User: How can a nanobody grip a mostly helical surface where acidic side chains lie among greasy and aromatic ones? My target is a pectinesterase inhibitor domain-containing protein from Lamiales.

Target: MNAGISNATNTRKHIETLLRKSRDVKGAVHECKLSYESVIGSLNSALSEVRDDKEYLTATYDLKIASTDNIERCAKAVASGKVKDETILSGNKVVPIFGMSAYNAVDKLMH

Starting nanobody: QVQLVESGGGLVQAGGSLRLSCAASESLSSNMAVGWFRQAPGPEREFVATIFMGDDWTYYRNSVKGRFTISRDNAKNTVYLQMNNMKPEDTAVYYCAAWNVYERRGLDDYAYWGQGTQVTVSS

The predicted pose of the binder on its target:
């Protein structure tokens, strides 16, 4: 879970740098910024729910959202805006892998 | 305060079907989840199925996957549990519960619970 948060945070920081440097990518890259803010929020919520609250049902939902819905927002923006930034593309592949690994671990705890 | 009322319980033969309803006293926000839980004599209350109101994502106990379907009708503020191919081990009091996904409390302390409906599956 922490490795996924670190990767998503690094991707968000890169996106913020792109937004400062270029007007040419504003729409699609801005959507990815919002997407990764949601990813980080969902991953942090899942961590707290497992460690602090023992709320495993809610944690599975947060991990699913972080791995699929939140990433899909950026992936769609990348496709339509023809974004070629390799850091964003890599984050969209790697972050769901971490999220689904954590999802599977929590799912096993519930069964 | 949300009030939940279960209905649709009863007696059914093995292999039969029942549909449970969980009517909420007011519209449930997209931050909420609704789940079905059951209590048989002896063992603790167990999770059955959950629907998350924000995107209709569902999650099921493994023993009911493929047989039970949770769904909702927003116009009626009602969540349903369709139970097909029922087995005697499904016999229990079924409870619905609703909780805010963003609250950091255990379900027993924070969730809104209905009073339960009896489901009995005869062999």

Reply: It has to bury the greasy groups without stranding the charges. All structures and outcomes here come from computational prediction, not measurement. Numbering runs sequentially along each chain, and every edit is to the binder. The starting design, our first parent, has no reliable pose, so its contacts are unknown.

User: Are phenylalanine 52 to tyrosine, tryptophan 57 to arginine and leucine 107 to tyrosine likely to strengthen binding?

Reply: No, they are predicted to weaken it. There is still no reliable pose to explain why.

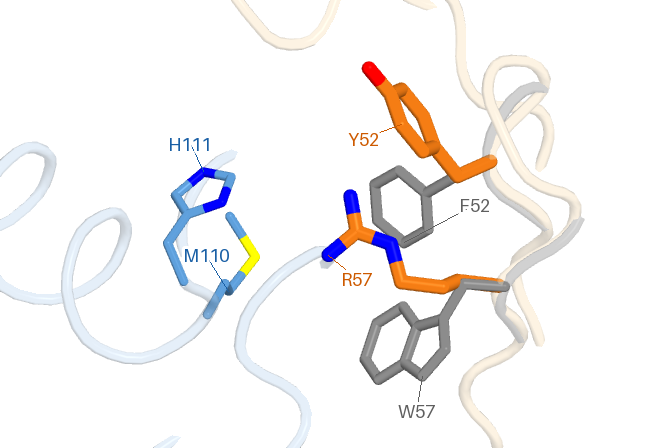
Binder tryptophan 57 to arginine and phenylalanine 52 to tyrosine, overlaid near target Met110 and His111, with old side chains gray, new ones orange and target residues blue. The close-ups each come from a single predicted structure, whose polar contacts are dashed; some don't hold up in repeat predictions, and the text doesn't count them.

User: How would you classify phenylalanine 52 to methionine, tyrosine 59 to glutamate and arginine 104 to serine?

Reply: Neutral, by prediction. A pose does emerge: Met52 rests against target Leu57, Glu59 hydrogen-bonds to the target backbone from Tyr56 to Thr58, and Ser104 grazes target Lys64. These contacts bring no clear gain, so the parent stays.

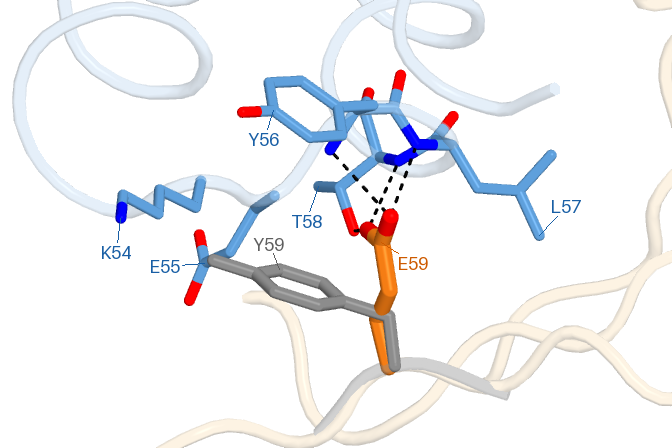
Tyrosine 59 to glutamate, overlaid beside target Lys54 through Thr58.

User: Do tyrosine 59 to isoleucine, valine 101 to tyrosine and arginine 105 to histidine weaken the interaction?

Reply: Yes, the modelled interaction weakens, with no dependable structure to suggest a cause.

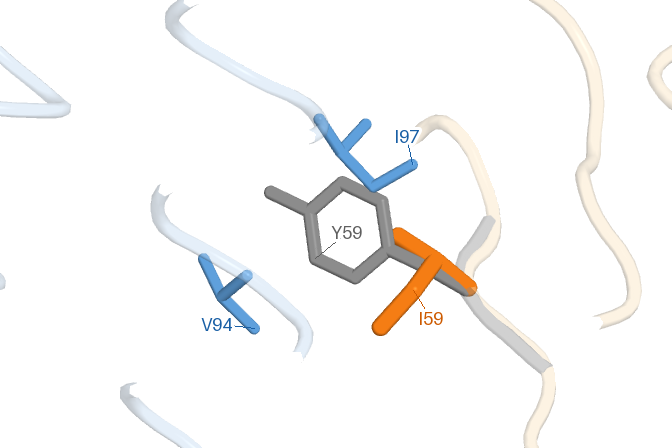
Tyrosine 59 to isoleucine, overlaid near target Val94 and Ile97.

User: Do valine 101 to isoleucine, arginine 105 to alanine and glycine 106 to arginine weaken or strengthen binding?

Reply: They strengthen predicted binding, and this becomes the parent. The nanobody now docks, with Ile101 against target Tyr61, while Ala105 and Arg106 brush target Asp53 and Glu55. Isoleucine's extra carbon may cover the ring better, though the three edits cannot be separated.

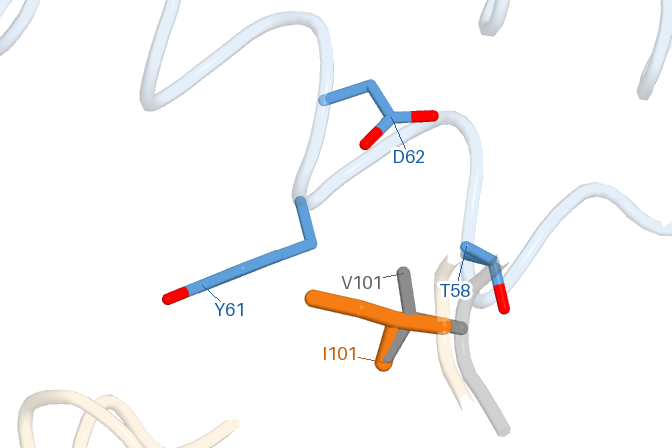
Valine 101 to isoleucine, with target Thr58, Tyr61 and Asp62.

User: Determine whether binding rises after tyrosine 59 to arginine, arginine 104 to isoleucine and leucine 107 to methionine.

Reply: In the parent, Tyr59 lies against target Leu57 and His111 and hydrogen-bonds to target Asp107. Arg104 pairs with target Glu49, and Leu107 touches target Glu55. Predicted binding falls sharply, and the pose becomes uncertain. Losing an aromatic anchor and a salt bridge together is a plausible cause.

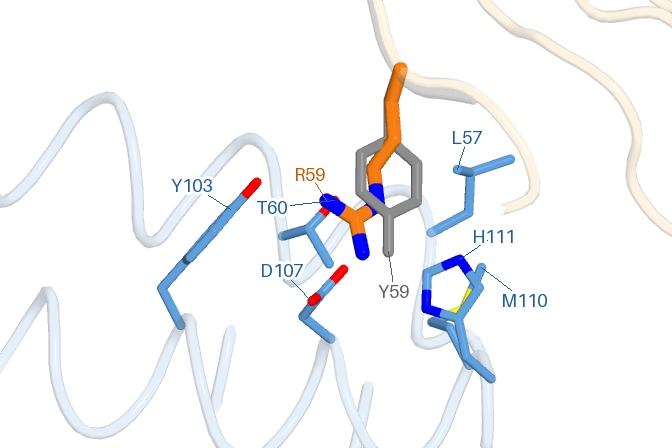
Tyrosine 59 to arginine on the parent's pose, near target Leu57, Asp107 and His111.

User: Are asparagine 31 to serine, methionine 53 to leucine and glycine 54 to alanine likely to strengthen binding?

Reply: None of the old residues makes steady contact. Yes, predicted binding strengthens, and this is the new parent. Only Ala54 reaches the target, grazing its Tyr61, but the pose shifts and binder Trp57 and Tyr59 now meet target Thr60. The benefit may be indirect, through loop shape.

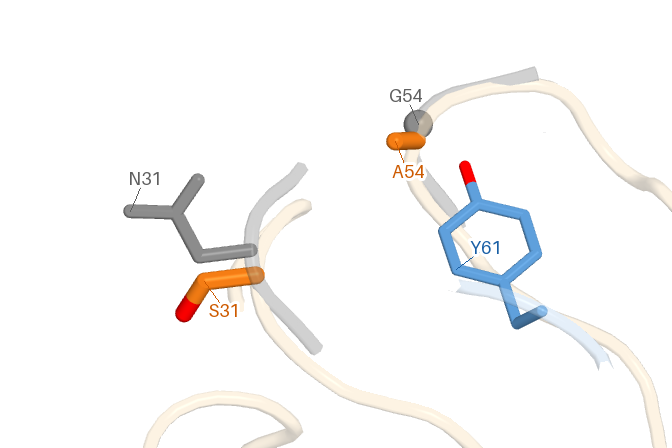
Glycine 54 to alanine and asparagine 31 to serine, with target Tyr61.

User: Classify threonine 50 to serine, tryptophan 57 to glycine and tryptophan 99 to arginine.

Reply: Thr50 just reaches target Leu57. Trp57 covers target Thr60, Tyr61, Lys64 and Tyr103, while Trp99 sits on target Leu57 and hydrogen-bonds to target Thr58. The design is predicted to be strongly affinity-reducing, with no settled pose. Removing both large rings probably strips away much of the buried surface.

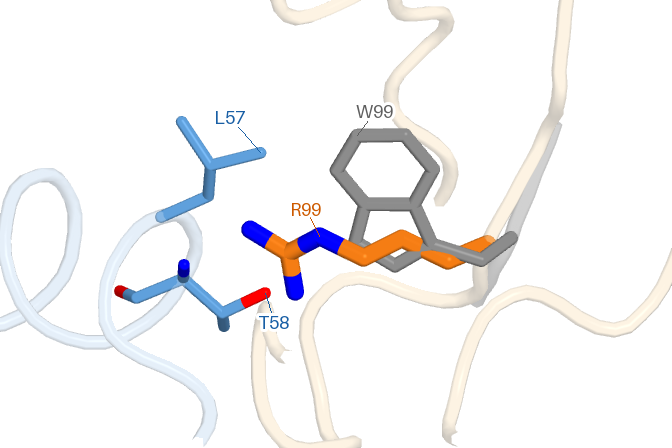
Tryptophan 99 to arginine on the parent's pose, beside target Leu57 and Thr58.

User: Do tyrosine 59 to phenylalanine, arginine 104 to histidine and arginine 106 to lysine weaken the interaction?

Reply: Tyr59 has its hydrogen bond to target Asp107, Arg104 now pairs with target Asp53, and Arg106 skims the target from Asp53 to Glu55. Yes, the predicted interaction weakens. Phe59 still packs against target Leu57 and Met110 but lacks the bonding hydroxyl, and His104 forms no salt bridge. Either loss could matter, since Lys106 behaves much like the arginine.

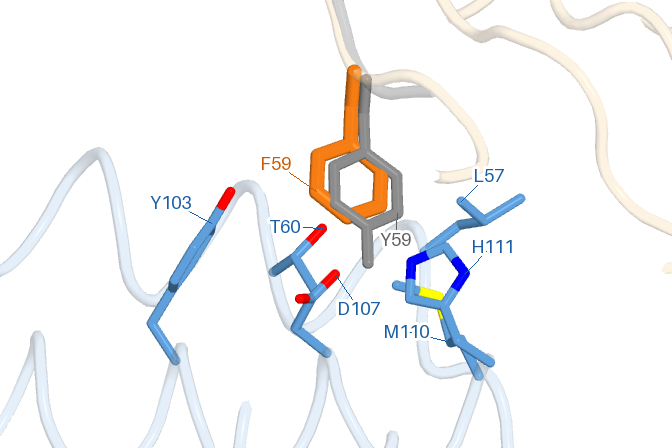
Tyrosine 59 to phenylalanine, with target Leu57, Tyr103, Asp107 and Met110.

User: Do phenylalanine 52 to histidine, tyrosine 59 to valine and leucine 107 to valine weaken or strengthen binding?

Reply: Phe52 rests on target Thr58 and Tyr61, Tyr59 spans target Leu57 to Asp107, and Leu107 contacts target Glu55 through packing and a backbone hydrogen bond. Modelled binding weakens greatly, and no pose holds. Smaller or more polar side chains presumably leave the hydrophobic patch poorly covered.

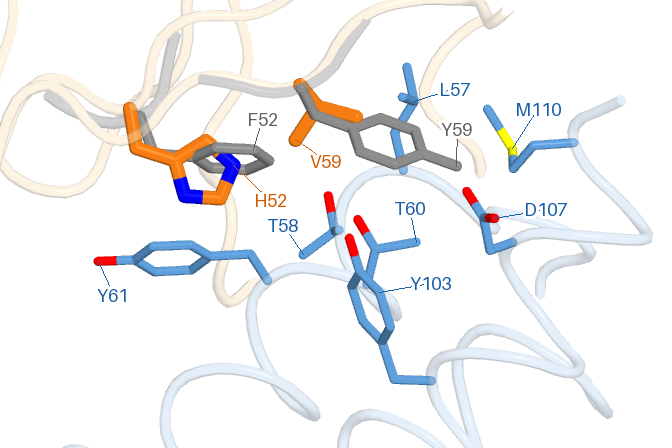
Tyrosine 59 to valine and phenylalanine 52 to histidine on the parent's pose, near target Leu57, Tyr61 and Asp107.

User: Does binding rise after leucine 28 to isoleucine, isoleucine 101 to valine and alanine 105 to proline?

Reply: Leu28 has no steady partner, Ile101 lies on target Thr58 and Tyr61, and Ala105 brushes target Asp53 and Glu55. No, predicted binding falls steeply, leaving the pose unresolved. Valine may reach less far, or proline may distort CDR3, the third binding loop.

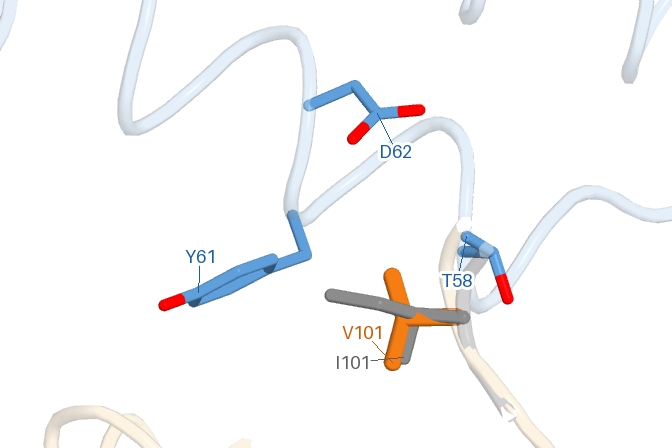
Isoleucine 101 to valine on the parent's pose, with target Thr58, Tyr61 and Asp62.

User: Are alanine 105 to arginine, arginine 106 to alanine and leucine 107 to arginine likely to strengthen binding?

Reply: The first two old residues lightly touch target Asp53 and Glu55, and Leu107 packs against that glutamate. No, they are predicted to be about neutral, and the parent stays. Arg107 forms a salt bridge with target Glu55, but binder positions 105 and 106 lose contact and Tyr59 leaves target Thr60. Gains and losses may cancel.

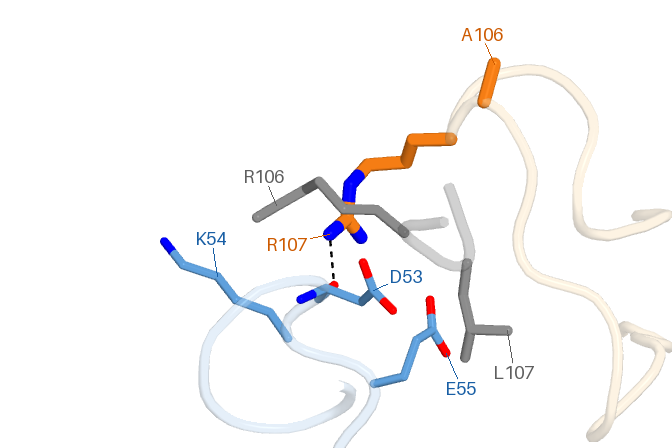
Leucine 107 to arginine and arginine 106 to alanine, overlaid beside target Asp53, Lys54 and Glu55.

User: Classify aspartate 55 to phenylalanine, arginine 104 to histidine and arginine 106 to tryptophan.

Reply: Asp55 hydrogen-bonds to target Tyr61 and pairs with target Lys64, despite lying near the target's like-charged Asp69. Arg104 bridges to target Asp53, which Arg106 skims. The prediction is strongly affinity-reducing, without a trustworthy pose. Two salt bridges are removed, and bulky rings probably suit these charged surroundings poorly.

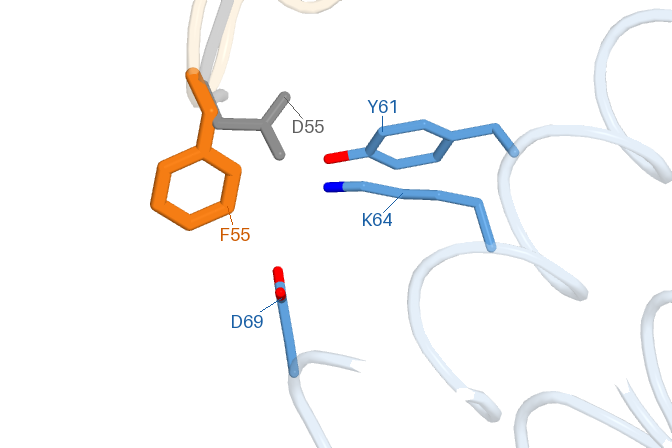
Aspartate 55 to phenylalanine on the parent's pose, with target Tyr61, Lys64 and Asp69.

User: Do tyrosine 102 to histidine, aspartate 108 to glutamate and tyrosine 110 to lysine weaken the interaction?

Reply: None of the three holds a steady contact in the parent. No, the predicted interaction tightens greatly, making this the parent. Lys110 forms a salt bridge with target Glu55, which binder Leu107 stops packing against. Arg104 adds a bridge to target Asp52, and Ala105's backbone hydrogen-bonds to target Asp53, though Trp57 leaves target Thr60. Better charge pairing is the likely reason, but His102 and Glu108 could help shape the loop without touching the target.

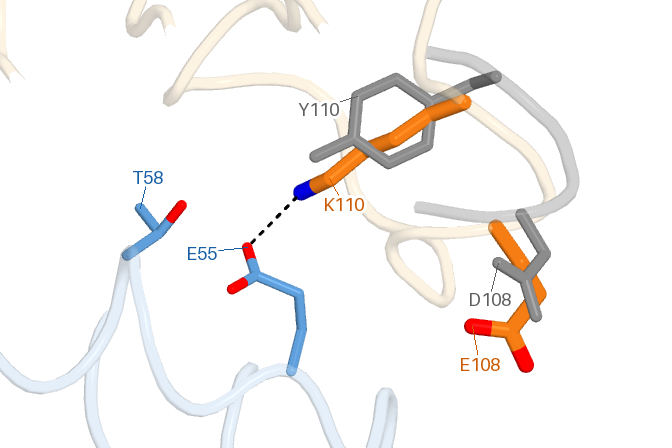
Tyrosine 110 to lysine and aspartate 108 to glutamate, with target Glu55 and Thr58.

User: Do tyrosine 59 to isoleucine, isoleucine 101 to leucine and arginine 104 to asparagine weaken or strengthen binding?

Reply: Tyr59 contacts target Leu57, Asp107 and His111, Ile101 lies on target Thr58 and Tyr61, and Arg104 bridges target Asp52 and Asp53. Computed binding weakens. Leu101 keeps the same partners, but Ile59 only grazes its neighbours and Asn104 cannot form salt bridges, so those two are the likelier causes.

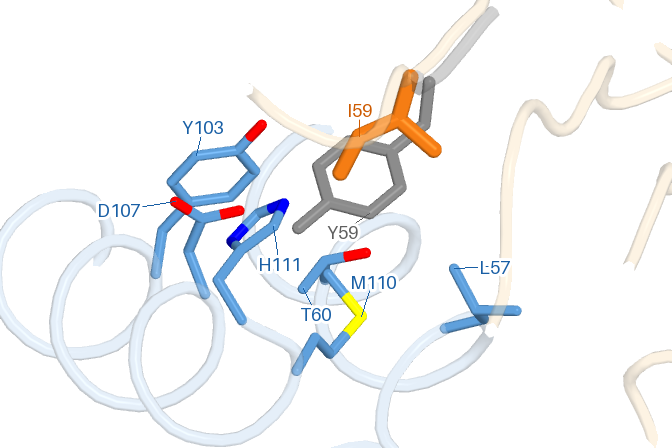
Tyrosine 59 to isoleucine, with target Leu57, Asp107 and His111.

User: Determine whether binding rises after aspartate 55 to glycine, tyrosine 59 to leucine and arginine 104 to lysine.

Reply: Asp55 holds target Tyr61 and Lys64, Tyr59 bonds to target Asp107, and Arg104 engages both target Asp52 and Asp53. No, it is expected to fall. Gly55 loses contact, and Leu59 packs only against target Met110. Lys104 hydrogen-bonds to target Ser48 and pairs with Asp53 alone, perhaps because arginine's broader tip spans two acids more easily.

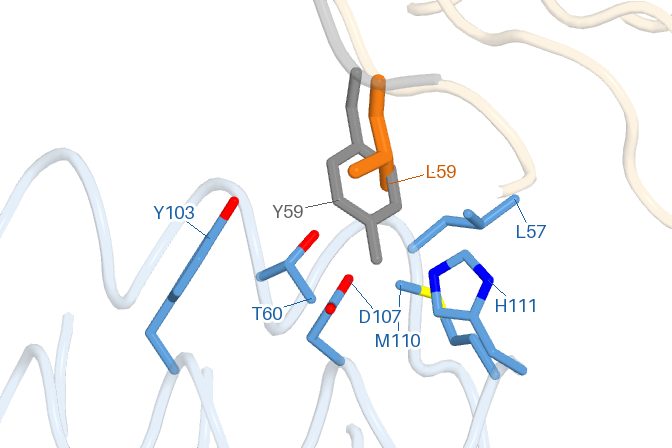
Tyrosine 59 to leucine, with target Leu57, Asp107 and Met110.

User: Are phenylalanine 52 to isoleucine, tyrosine 59 to phenylalanine and arginine 106 to tyrosine likely to strengthen binding?

Reply: Phe52 covers target Thr58 and Tyr61, Tyr59 bonds to target Asp107, and Arg106 brushes target Asp53 and Glu55. No, they are expected to weaken it severely, and the docking becomes uncertain. Losing a flat ring, a hydroxyl and a positive charge near acids may add up.

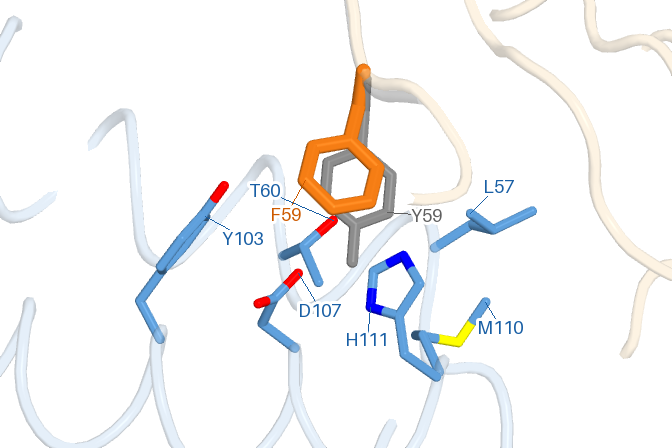
Tyrosine 59 to phenylalanine on the parent's pose, near target Leu57, Asp107 and His111.

User: Which design comes out best, and what does this target want?

Reply: The current parent, with a confidently modelled interface and far better predicted binding than the start. It carries forward Ser31, Leu53, Ala54, Ile101, His102, Ala105, Arg106, Glu108 and Lys110.

Final nanobody: QVQLVESGGGLVQAGGSLRLSCAASESLSSSMAVGWFRQAPGPEREFVATIFLADDWTYYRNSVKGRFTISRDNAKNTVYLQMNNMKPEDTAVYYCAAWNIHERARLEDKAYWGQGTQVTVSS

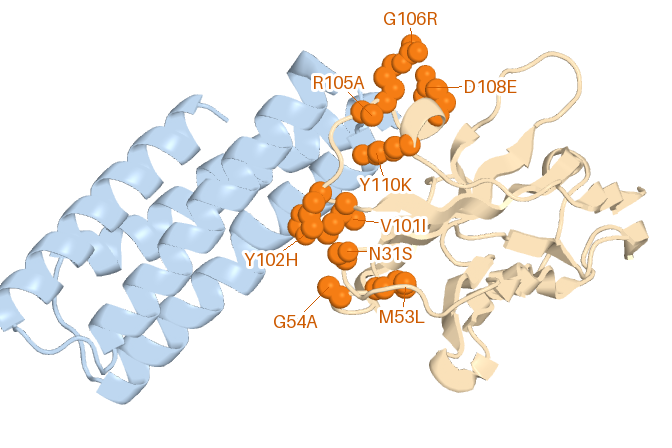
The whole final complex, with the target pale blue, the binder pale orange and side chains that differ from the start as orange spheres.

The predictions favor a hydrophobic centre with matched charges around it. Binder Phe37, Phe47, Tyr59 and Trp99 surround target Leu57, while binder Phe52, Trp57 and Ile101 cover target Tyr61. Tyrosine suits position 59 because it both packs and hydrogen-bonds to target Asp107. At the rim, they favor binder Asp55 facing target Lys64, Arg104 spanning target Asp52 and Asp53, and Lys110 pairing with target Glu55. Binder positions 105 to 107 tolerate some reshuffling.

They disfavor shrinking the aromatic side chains, dropping Tyr59's hydroxyl, removing the rim's charges and perhaps placing proline in CDR3. Because the edits come in groups, each single-position preference remains an inference.